# Side-chain substitutions in a nanobody against a TIR domain protein

The target is a Toll/interleukin-1 receptor (TIR) domain-containing protein from the FCB group.

Target sequence: MLYDVFISHASEDKDSLVRPLAEALRDNHVEVWYDEFSLQVGDSLRRSIDCGVAKSRFGVVVLSPAFFAKEWPQRELDGLVARENMNRGALILPVWHNVSKFDVLAYSPSLADKVGILSERGLDVVLQKLLETI

Starting nanobody, numbered sequentially along the chain: QVQLQESGGGLVQPGGSLRLSCAASGSGVTIKVMGWYRQAPGKQREQVATIATDGEALYADSVKGRFTISRDNAKNTVYLQMNSLKPEDTAVYYCNAIWQSRSGTFGMSWGQGTQVTVSS

A model of the two together, with the target as the first chain:
Amino acid sequence: MLYDVFISHASEDKDSLVRPLAEALRDNHVEVWYDEFSLQVGDSLRRSIDCGVAKSRFGVVVLSPAFFAKEWPQRELDGLVARENMNRGALILPVWHNVSKFDVLAYSPSLADKVGILSERGLDVVLQKLLETI
Amino acid sequence: QVQLQESGGGLVQPGGSLRLSCAASGSGVTIKVMGWYRQAPGKQREQVATIATDGEALYADSVKGRFTISRDNAKNTVYLQMNSLKPEDTAVYYCNAIWQSRSGTFGMSWGQGTQVTVSS
């Protein structure tokens, strides 16, 4: 695998969260791929994740207000849950950024059931949880 | 498709109060969740409070006990009562709504923001 982790994210979250997180991961010798995974309105979430999984050991999807503002069909979100629940070679780890359980419940009860996995405050906490899993 | 109109921001002294309101409008959608975020200069936008259709609310720890969110479902309007305001509450406050179209597409819309300034 060319990368340890790819980080799928809304483009609005790149400078504020994803770039600092990627820098911190790289300081811990993790090969991070994120520049090509900035989601825009009209993008295919499935296609983005399939691309990342092809060359990475793990994937991160940043679930944030900007992510949900991209207007996803229910099917795209259901596909994310199905892939995340499968025991495959590439694990998809949701990171909740700046959203509550009510926000996630509006989109998917199955995603909301994952509240305890990566729902943390601050970059340091997200970093530690990712390092423990990768 | 969803328009959000905010009001109620302004300048207030520490310890003072403000009430924000935000009305959502749009045809062909169901408003699922409404809430408030804020963004101070040089900081990330952060969630302040959110409220489900049944009136259950969640608050950021920094505002718990001082802020109260409420909702009028008939008017698709959310309110934020802000009491015991502190200088660190100074920010642009944004209303948002999570909606679902008849075709099943989910989205999130934002208001224009209203400035709240707490200064002595």
């Amino acid at each position: 695998m060319l990368y340890d982790v790819f980080i799928s994210h809304a483009s609005e979250d790149k400078d504020s969260l994803v770039r600092p997180l990627a820098e911190a991961l790289r300081d811990n010798h993790v090969e991070v791929w994120y520049d090509e995974f900035s989601l825009q309105v009209g993008d295919s979430l499935r296609r983005s994740i399939d691309c990342g999984v092809a060359k990475s050991r793990f994937g991160v999807v940043v679930l944030s207000p900007a992510f949900f503002a991209k207007e996803w069909p229910q099917r795209e979100l259901d596909g994310l849950v199905a892939r995340e629940n499968m025991n495959r070679g590439a694990l998809i780890l949701p990171v909740w950024h700046n959203v509550s359980k009510f926000d996630v419940l509006a989109y998917s009860p199955s995603l909301a059931d994952k509240v305890g996995i990566l729902s943390e405050r601050g970059l340091d906490v997200v970093l530690q949880k990712l390092l423990e899993t990768i | 498709q969803v328009q959000l109109q905010e009001s109620g921001g302004g300048l207030v002294q520490p310890g003072g109060s403000l009430r924000l309101s935000c009305a959502a409008s749009g045809s062909g959608v169901t408003i699922k969740v409404m809430g408030w975020y804020r963004q101070a200069p040089g900081k990330q936008r952060e969630q302040v409070a959110t409220i489900a259709t049944d009136g259950e609310a969640l608050y950021a720890d920094s505002v718990k006990g001082r802020f109260t969110i409420s909702r009028d479902n008939a008017k698709n309007t959310v309110y934020l009562q802000m009491n015991s305001l502190k200088p660190e509450d100074t920010a642009v406050y944004y209303c948002n709504a999570i909606w679902q179209s008849r075709s099943g597409t989910f989205g999130m819309s934002w208001g224009q923001g209203t400035q709240v300034t707490v200064s002595s």

All structures and binding effects described here are computational predictions, and none has been measured.

1. The I51M mutant should bind the target far less avidly than the working design, which at this point is the starting nanobody. Ile51, in the binder's CDR2, only grazes the target's Phe102, yet the methionine variant cannot be placed on the target with any confidence. So small a contact hardly explains the loss. This position usually faces a nanobody's core, and its branched side chain may be needed to brace CDR2.

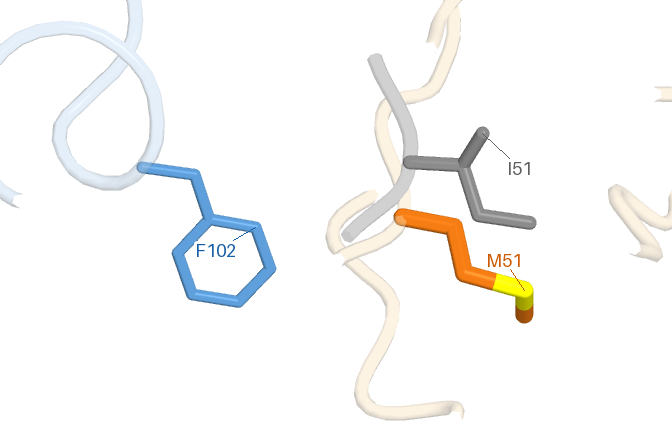
I51M near the target's Phe102, with the old side chain in gray, the new one in orange and target residues in blue. Dashes in these pictures mark polar contacts in a single prediction; the discussion ignores those that don't recur across predictions.

2. With A52I in place, the binder is predicted to roughly match the working design. Ala52 in CDR2 rests against the target's Phe102, a helix residue, and isoleucine does too, but the binder's Val33 loses touch with that ring. The larger side chain seems to trade one hydrophobic contact for another, and alanine stays.

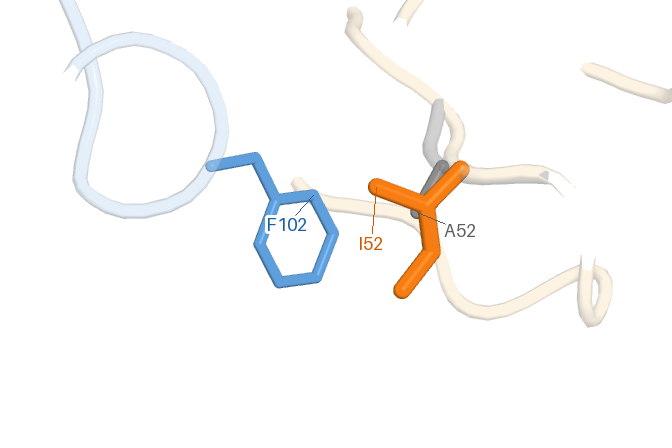
A52I beside the target's Phe102.

3. Grafting I51L + T105I onto the working design is expected to loosen its grip severely. The binder's Ile51 lies at the edge of the target's Phe102, and Thr105 in CDR3 leans on the target's loop residue Glu71. The variant has no reliable bound arrangement. Isoleucine would put a purely nonpolar group beside a carboxylate, but position 51 has already proved sensitive, so either substitution could be responsible.

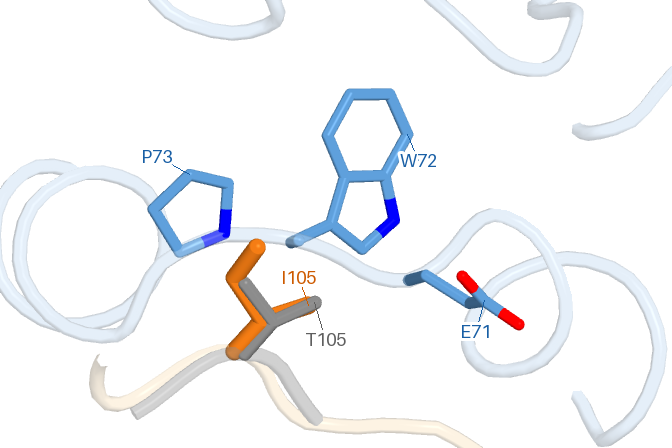
T105I with the target's Glu71, Trp72 and Pro73.

4. The V33Y mutant should bind much more weakly than the working design. Val33 in CDR1 is one of several binder residues gathered around the target's Phe102. Tyrosine might in principle stack with that ring, but no convincing complex emerges. My inference is that the space is too tight for it.

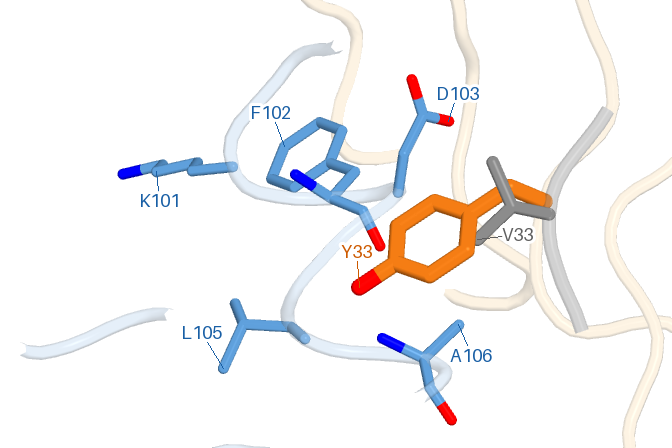
V33Y overlaid on the working design's pose, with the target's Lys101, Phe102, Asp103, Leu105 and Ala106.

5. With L58T + G107K in place, the binder is predicted to fall far short of the working design. Leu58 in CDR2 covers the target's Lys101 and Phe102, while the backbone of Gly107 in CDR3 hydrogen-bonds to the target's Tyr107. How the variant would dock is unresolved. Threonine offers less nonpolar surface, and lysine adds a long, charged side chain where the main chain approaches the target closely. Either could do the damage.

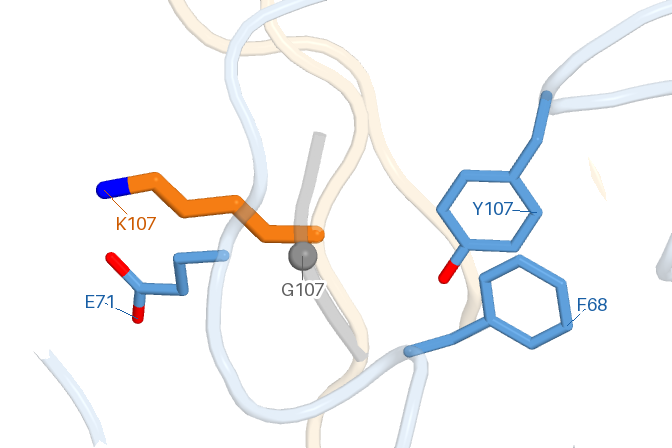
G107K overlaid on the working design's pose, with the target's Phe68, Glu71 and Tyr107.

6. Grafting E56Y onto the working design should weaken its hold greatly. Glu56 in CDR2 lies against the target's Phe102, and the tyrosine variant finds no dependable position on the target. An aromatic partner for phenylalanine looks reasonable, but glutamate's flexibility or charge may matter more at this spot. The contacts do not settle it.

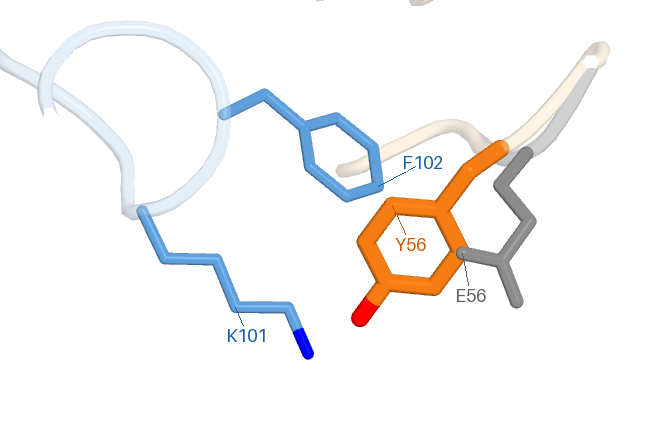
E56Y overlaid on the working design's pose, with the target's Lys101 and Phe102.

7. The F106T + M108W mutant should bind more avidly than the working design. Both positions are in CDR3. Phe106 touches the target's Gln74, Ala106 and Tyr107 and makes a main-chain hydrogen bond with its Trp72, whereas threonine keeps only the Tyr107 contact. Met108 reaches just the target's Pro65, but tryptophan spreads across Pro65, Phe68, Ala69, Val99 and Asp103, and its backbone hydrogen-bonds to Tyr107. The binder's Gln47 meanwhile loses its contact with Val99.

The broad indole plausibly suits this largely nonpolar patch, and the smaller threonine may give it room, though neither substitution is tested alone. Both are carried forward into the working design.

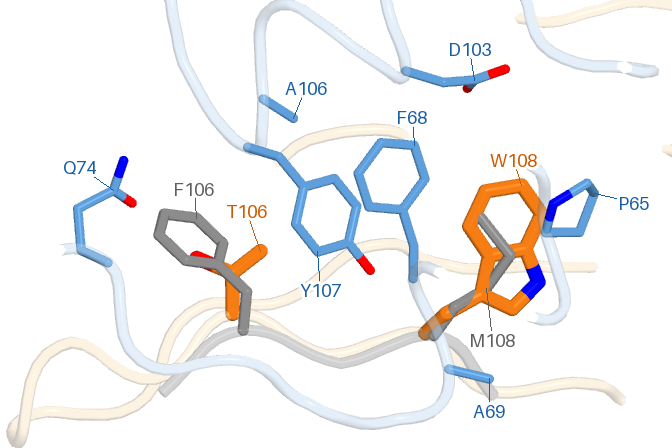
F106T + M108W with the target's Pro65, Phe68, Ala69, Gln74, Asp103, Ala106 and Tyr107.

8. With K32W in place, the binder is predicted to do far worse than the working design. Lys32 in CDR1 lies against the target's Ala106, and with tryptophan there the complex becomes uncertain. A slender, flexible lysine can touch a helix while leaving its charge in solvent, and a rigid indole may not fit the same space.

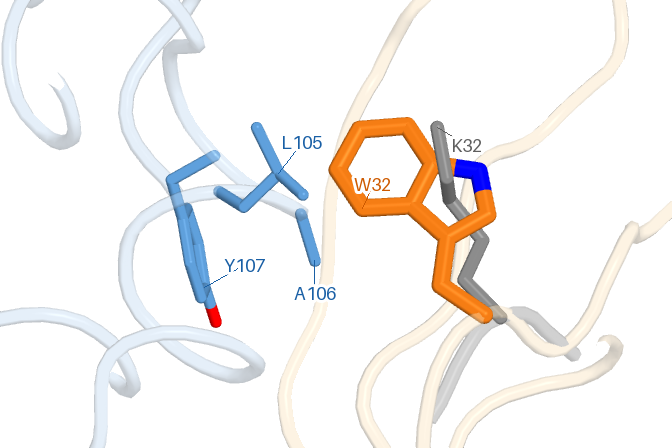
K32W overlaid on the working design's pose, with the target's Leu105, Ala106 and Tyr107.

9. Grafting V33I onto the working design is expected to cost it much of its grip. The binder's Val33 touches the target's Phe102, and isoleucine adds only a methylene, yet no trustworthy binding mode remains. Taken with the tyrosine result, this suggests that position 33 has very little room to spare.

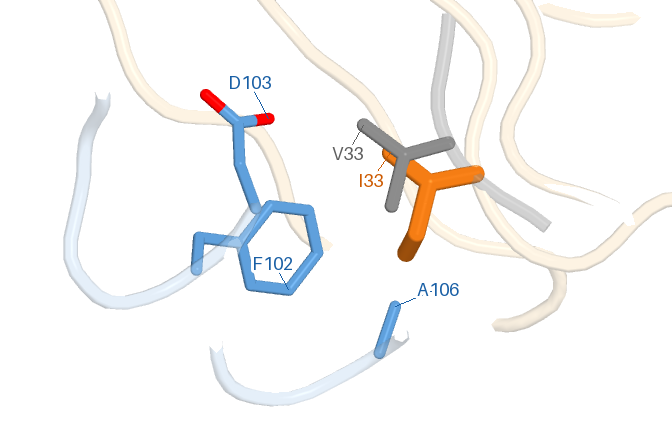
V33I with the target's Phe102, Asp103 and Ala106.

10. The G28S + I98L mutant should bind far less tightly than the working design. Gly28 in CDR1 has no persistent contact with the target, while Ile98 in CDR3 sits against the target's Asp103, Ala106 and Tyr107, all on a helix. The variant does not settle into a credible complex. Leucine branches farther from the backbone and may fit that surface poorly, but serine could also alter CDR1, and the effects cannot be separated.

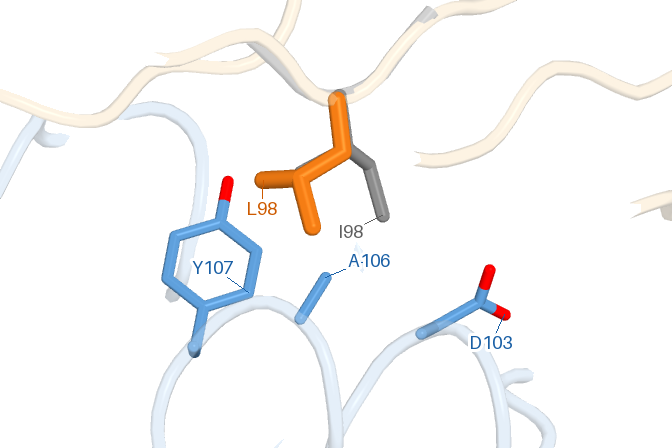
I98L overlaid on the working design's pose, with the target's Asp103, Ala106 and Tyr107.

11. With I98M in place, the binder is predicted to underperform the working design by a wide margin. Methionine replaces the isoleucine that meets the target's Asp103, Ala106 and Tyr107, and the placement on the target becomes unreliable. Hydrophobicity alone appears insufficient here, and a long, flexible side chain may be the wrong shape for the base of CDR3.

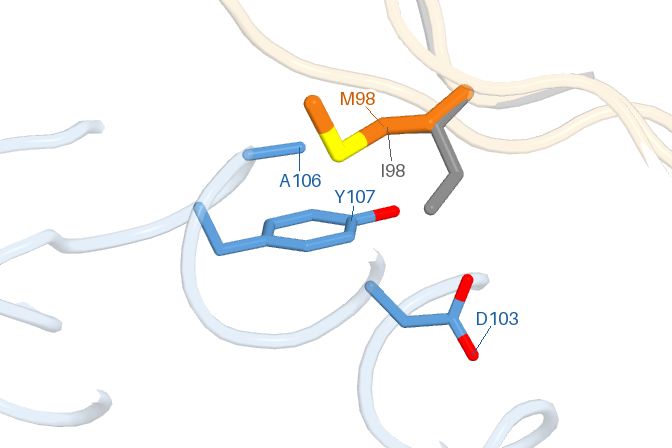
I98M overlaid on the working design's pose, with the target's Asp103, Ala106 and Tyr107.

12. Grafting W99Y + T106Y onto the working design should loosen its hold drastically. In CDR3, Trp99 leans on the target's Glu71 and Thr106 on its Tyr107. The variant has no well-defined interface. The starting nanobody accommodates phenylalanine at 106, so a ring is not excluded in itself, but tyrosine may be too bulky alongside the binder's Trp108. Losing the indole at 99 could equally be to blame.

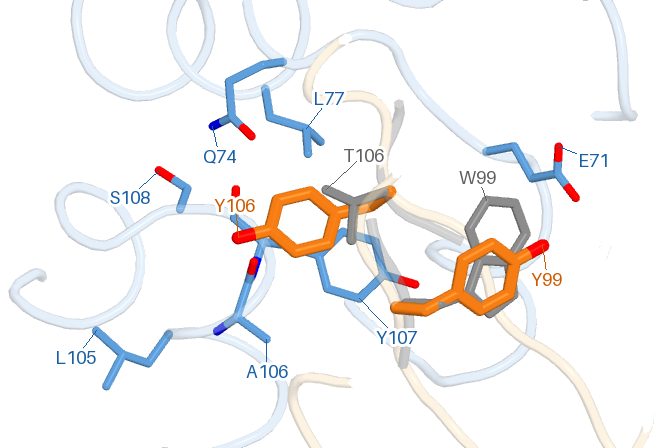
W99Y + T106Y overlaid on the working design's pose, with target residues including Glu71, Gln74, Leu77 and Tyr107.

13. The E56L mutant should bind much less avidly than the working design. Leucine looks a natural neighbor for the target's Phe102, but the binder's Glu56 contact gives way to a complex that cannot be modelled confidently. Since aromatic and aliphatic replacements both fare badly, I suspect the carboxylate is useful, although no salt bridge or hydrogen bond to the target accounts for it.

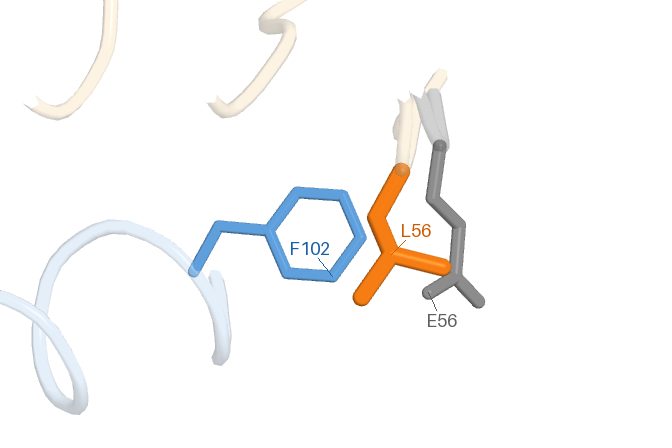
E56L overlaid on the working design's pose, with the target's Phe102.

14. With T106N + W108M in place, the binder is predicted to underperform the working design. Asn106 keeps threonine's contact with the target's Tyr107 and adds hydrogen bonds to Gln74 and the Trp72 backbone, while the binder's Gly104 gains a main-chain bond to Gln74. Met108, however, retains only the target's Pro65 and Phe68, giving up Ala69, Val99, Asp103 and the backbone bond to Tyr107. The new polar contacts apparently fail to repay the lost indole surface, though the paired change leaves that an inference. Thr106 and Trp108 stay.

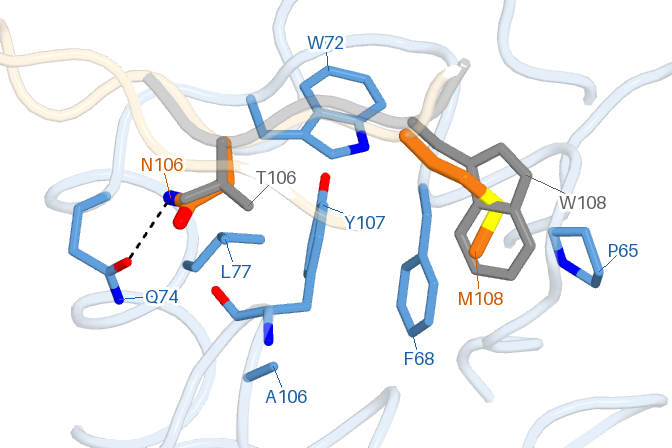
T106N + W108M with the target's Pro65, Phe68, Trp72, Gln74, Leu77, Ala106 and Tyr107.

15. Grafting I98P onto the working design is predicted to improve its grip. Proline keeps isoleucine's contact with the target's Tyr107 but gives up Asp103 and Ala106, and the binder's Trp108 loses its backbone bond to Tyr107. In return, the binder's Gln100 now lies against Tyr107 and hydrogen-bonds to that residue's backbone and to the target's Gln74. Proline probably acts by constraining CDR3 in a shape that brings Gln100 into play, which leucine and methionine would not enforce. The substitution is kept.

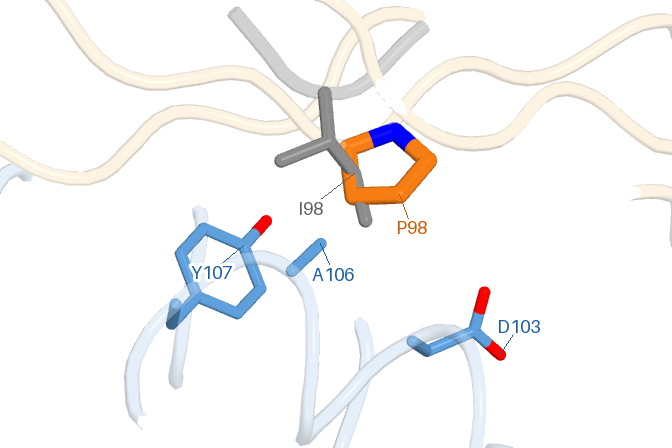
I98P with the target's Asp103, Ala106 and Tyr107.

The best design overall carries I98P + F106T + M108W. Its interface is modelled with confidence, and it is predicted to bind far better than the starting nanobody.

Final sequence: QVQLQESGGGLVQPGGSLRLSCAASGSGVTIKVMGWYRQAPGKQREQVATIATDGEALYADSVKGRFTISRDNAKNTVYLQMNSLKPEDTAVYYCNAPWQSRSGTTGWSWGQGTQVTVSS

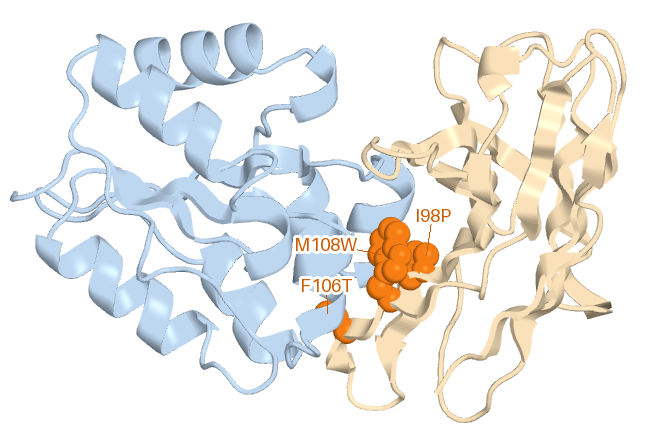
The final complex, with the target in pale blue, the binder in pale orange and the side chains that differ from the start as orange spheres.

For this target, the predictions favor a CDR3 shaped around the target's Tyr107. That means a constraining proline at binder position 98, a hydrogen-bonding glutamine at 100 and a glycine backbone at 107. They also favor a broad aromatic at 108, over the target's Pro65, Phe68, Ala69, Val99 and Asp103, paired with a small polar residue at 106. In the final model, Thr106 hydrogen-bonds to the backbone of the target's Phe68 and Trp72 and nestles among those residues, Leu77 and Tyr107.

Around the target's Phe102, the predictions favor keeping the binder's compact Val33, Thr50, Ala52, Glu56 and Leu58, with Ile51 behind them, although isoleucine is tolerated at 52. The framework residues Tyr37, Arg45 and Gln47 supply hydrogen bonds to the target's stretch from Asn98 to Asp103, and Trp110 rests on its Pro65, but none of these is varied here. The changes to avoid, on these predictions, are extra bulk at binder positions 32 and 33, methionine at 51 or 98, and hydrophobic replacements for Glu56.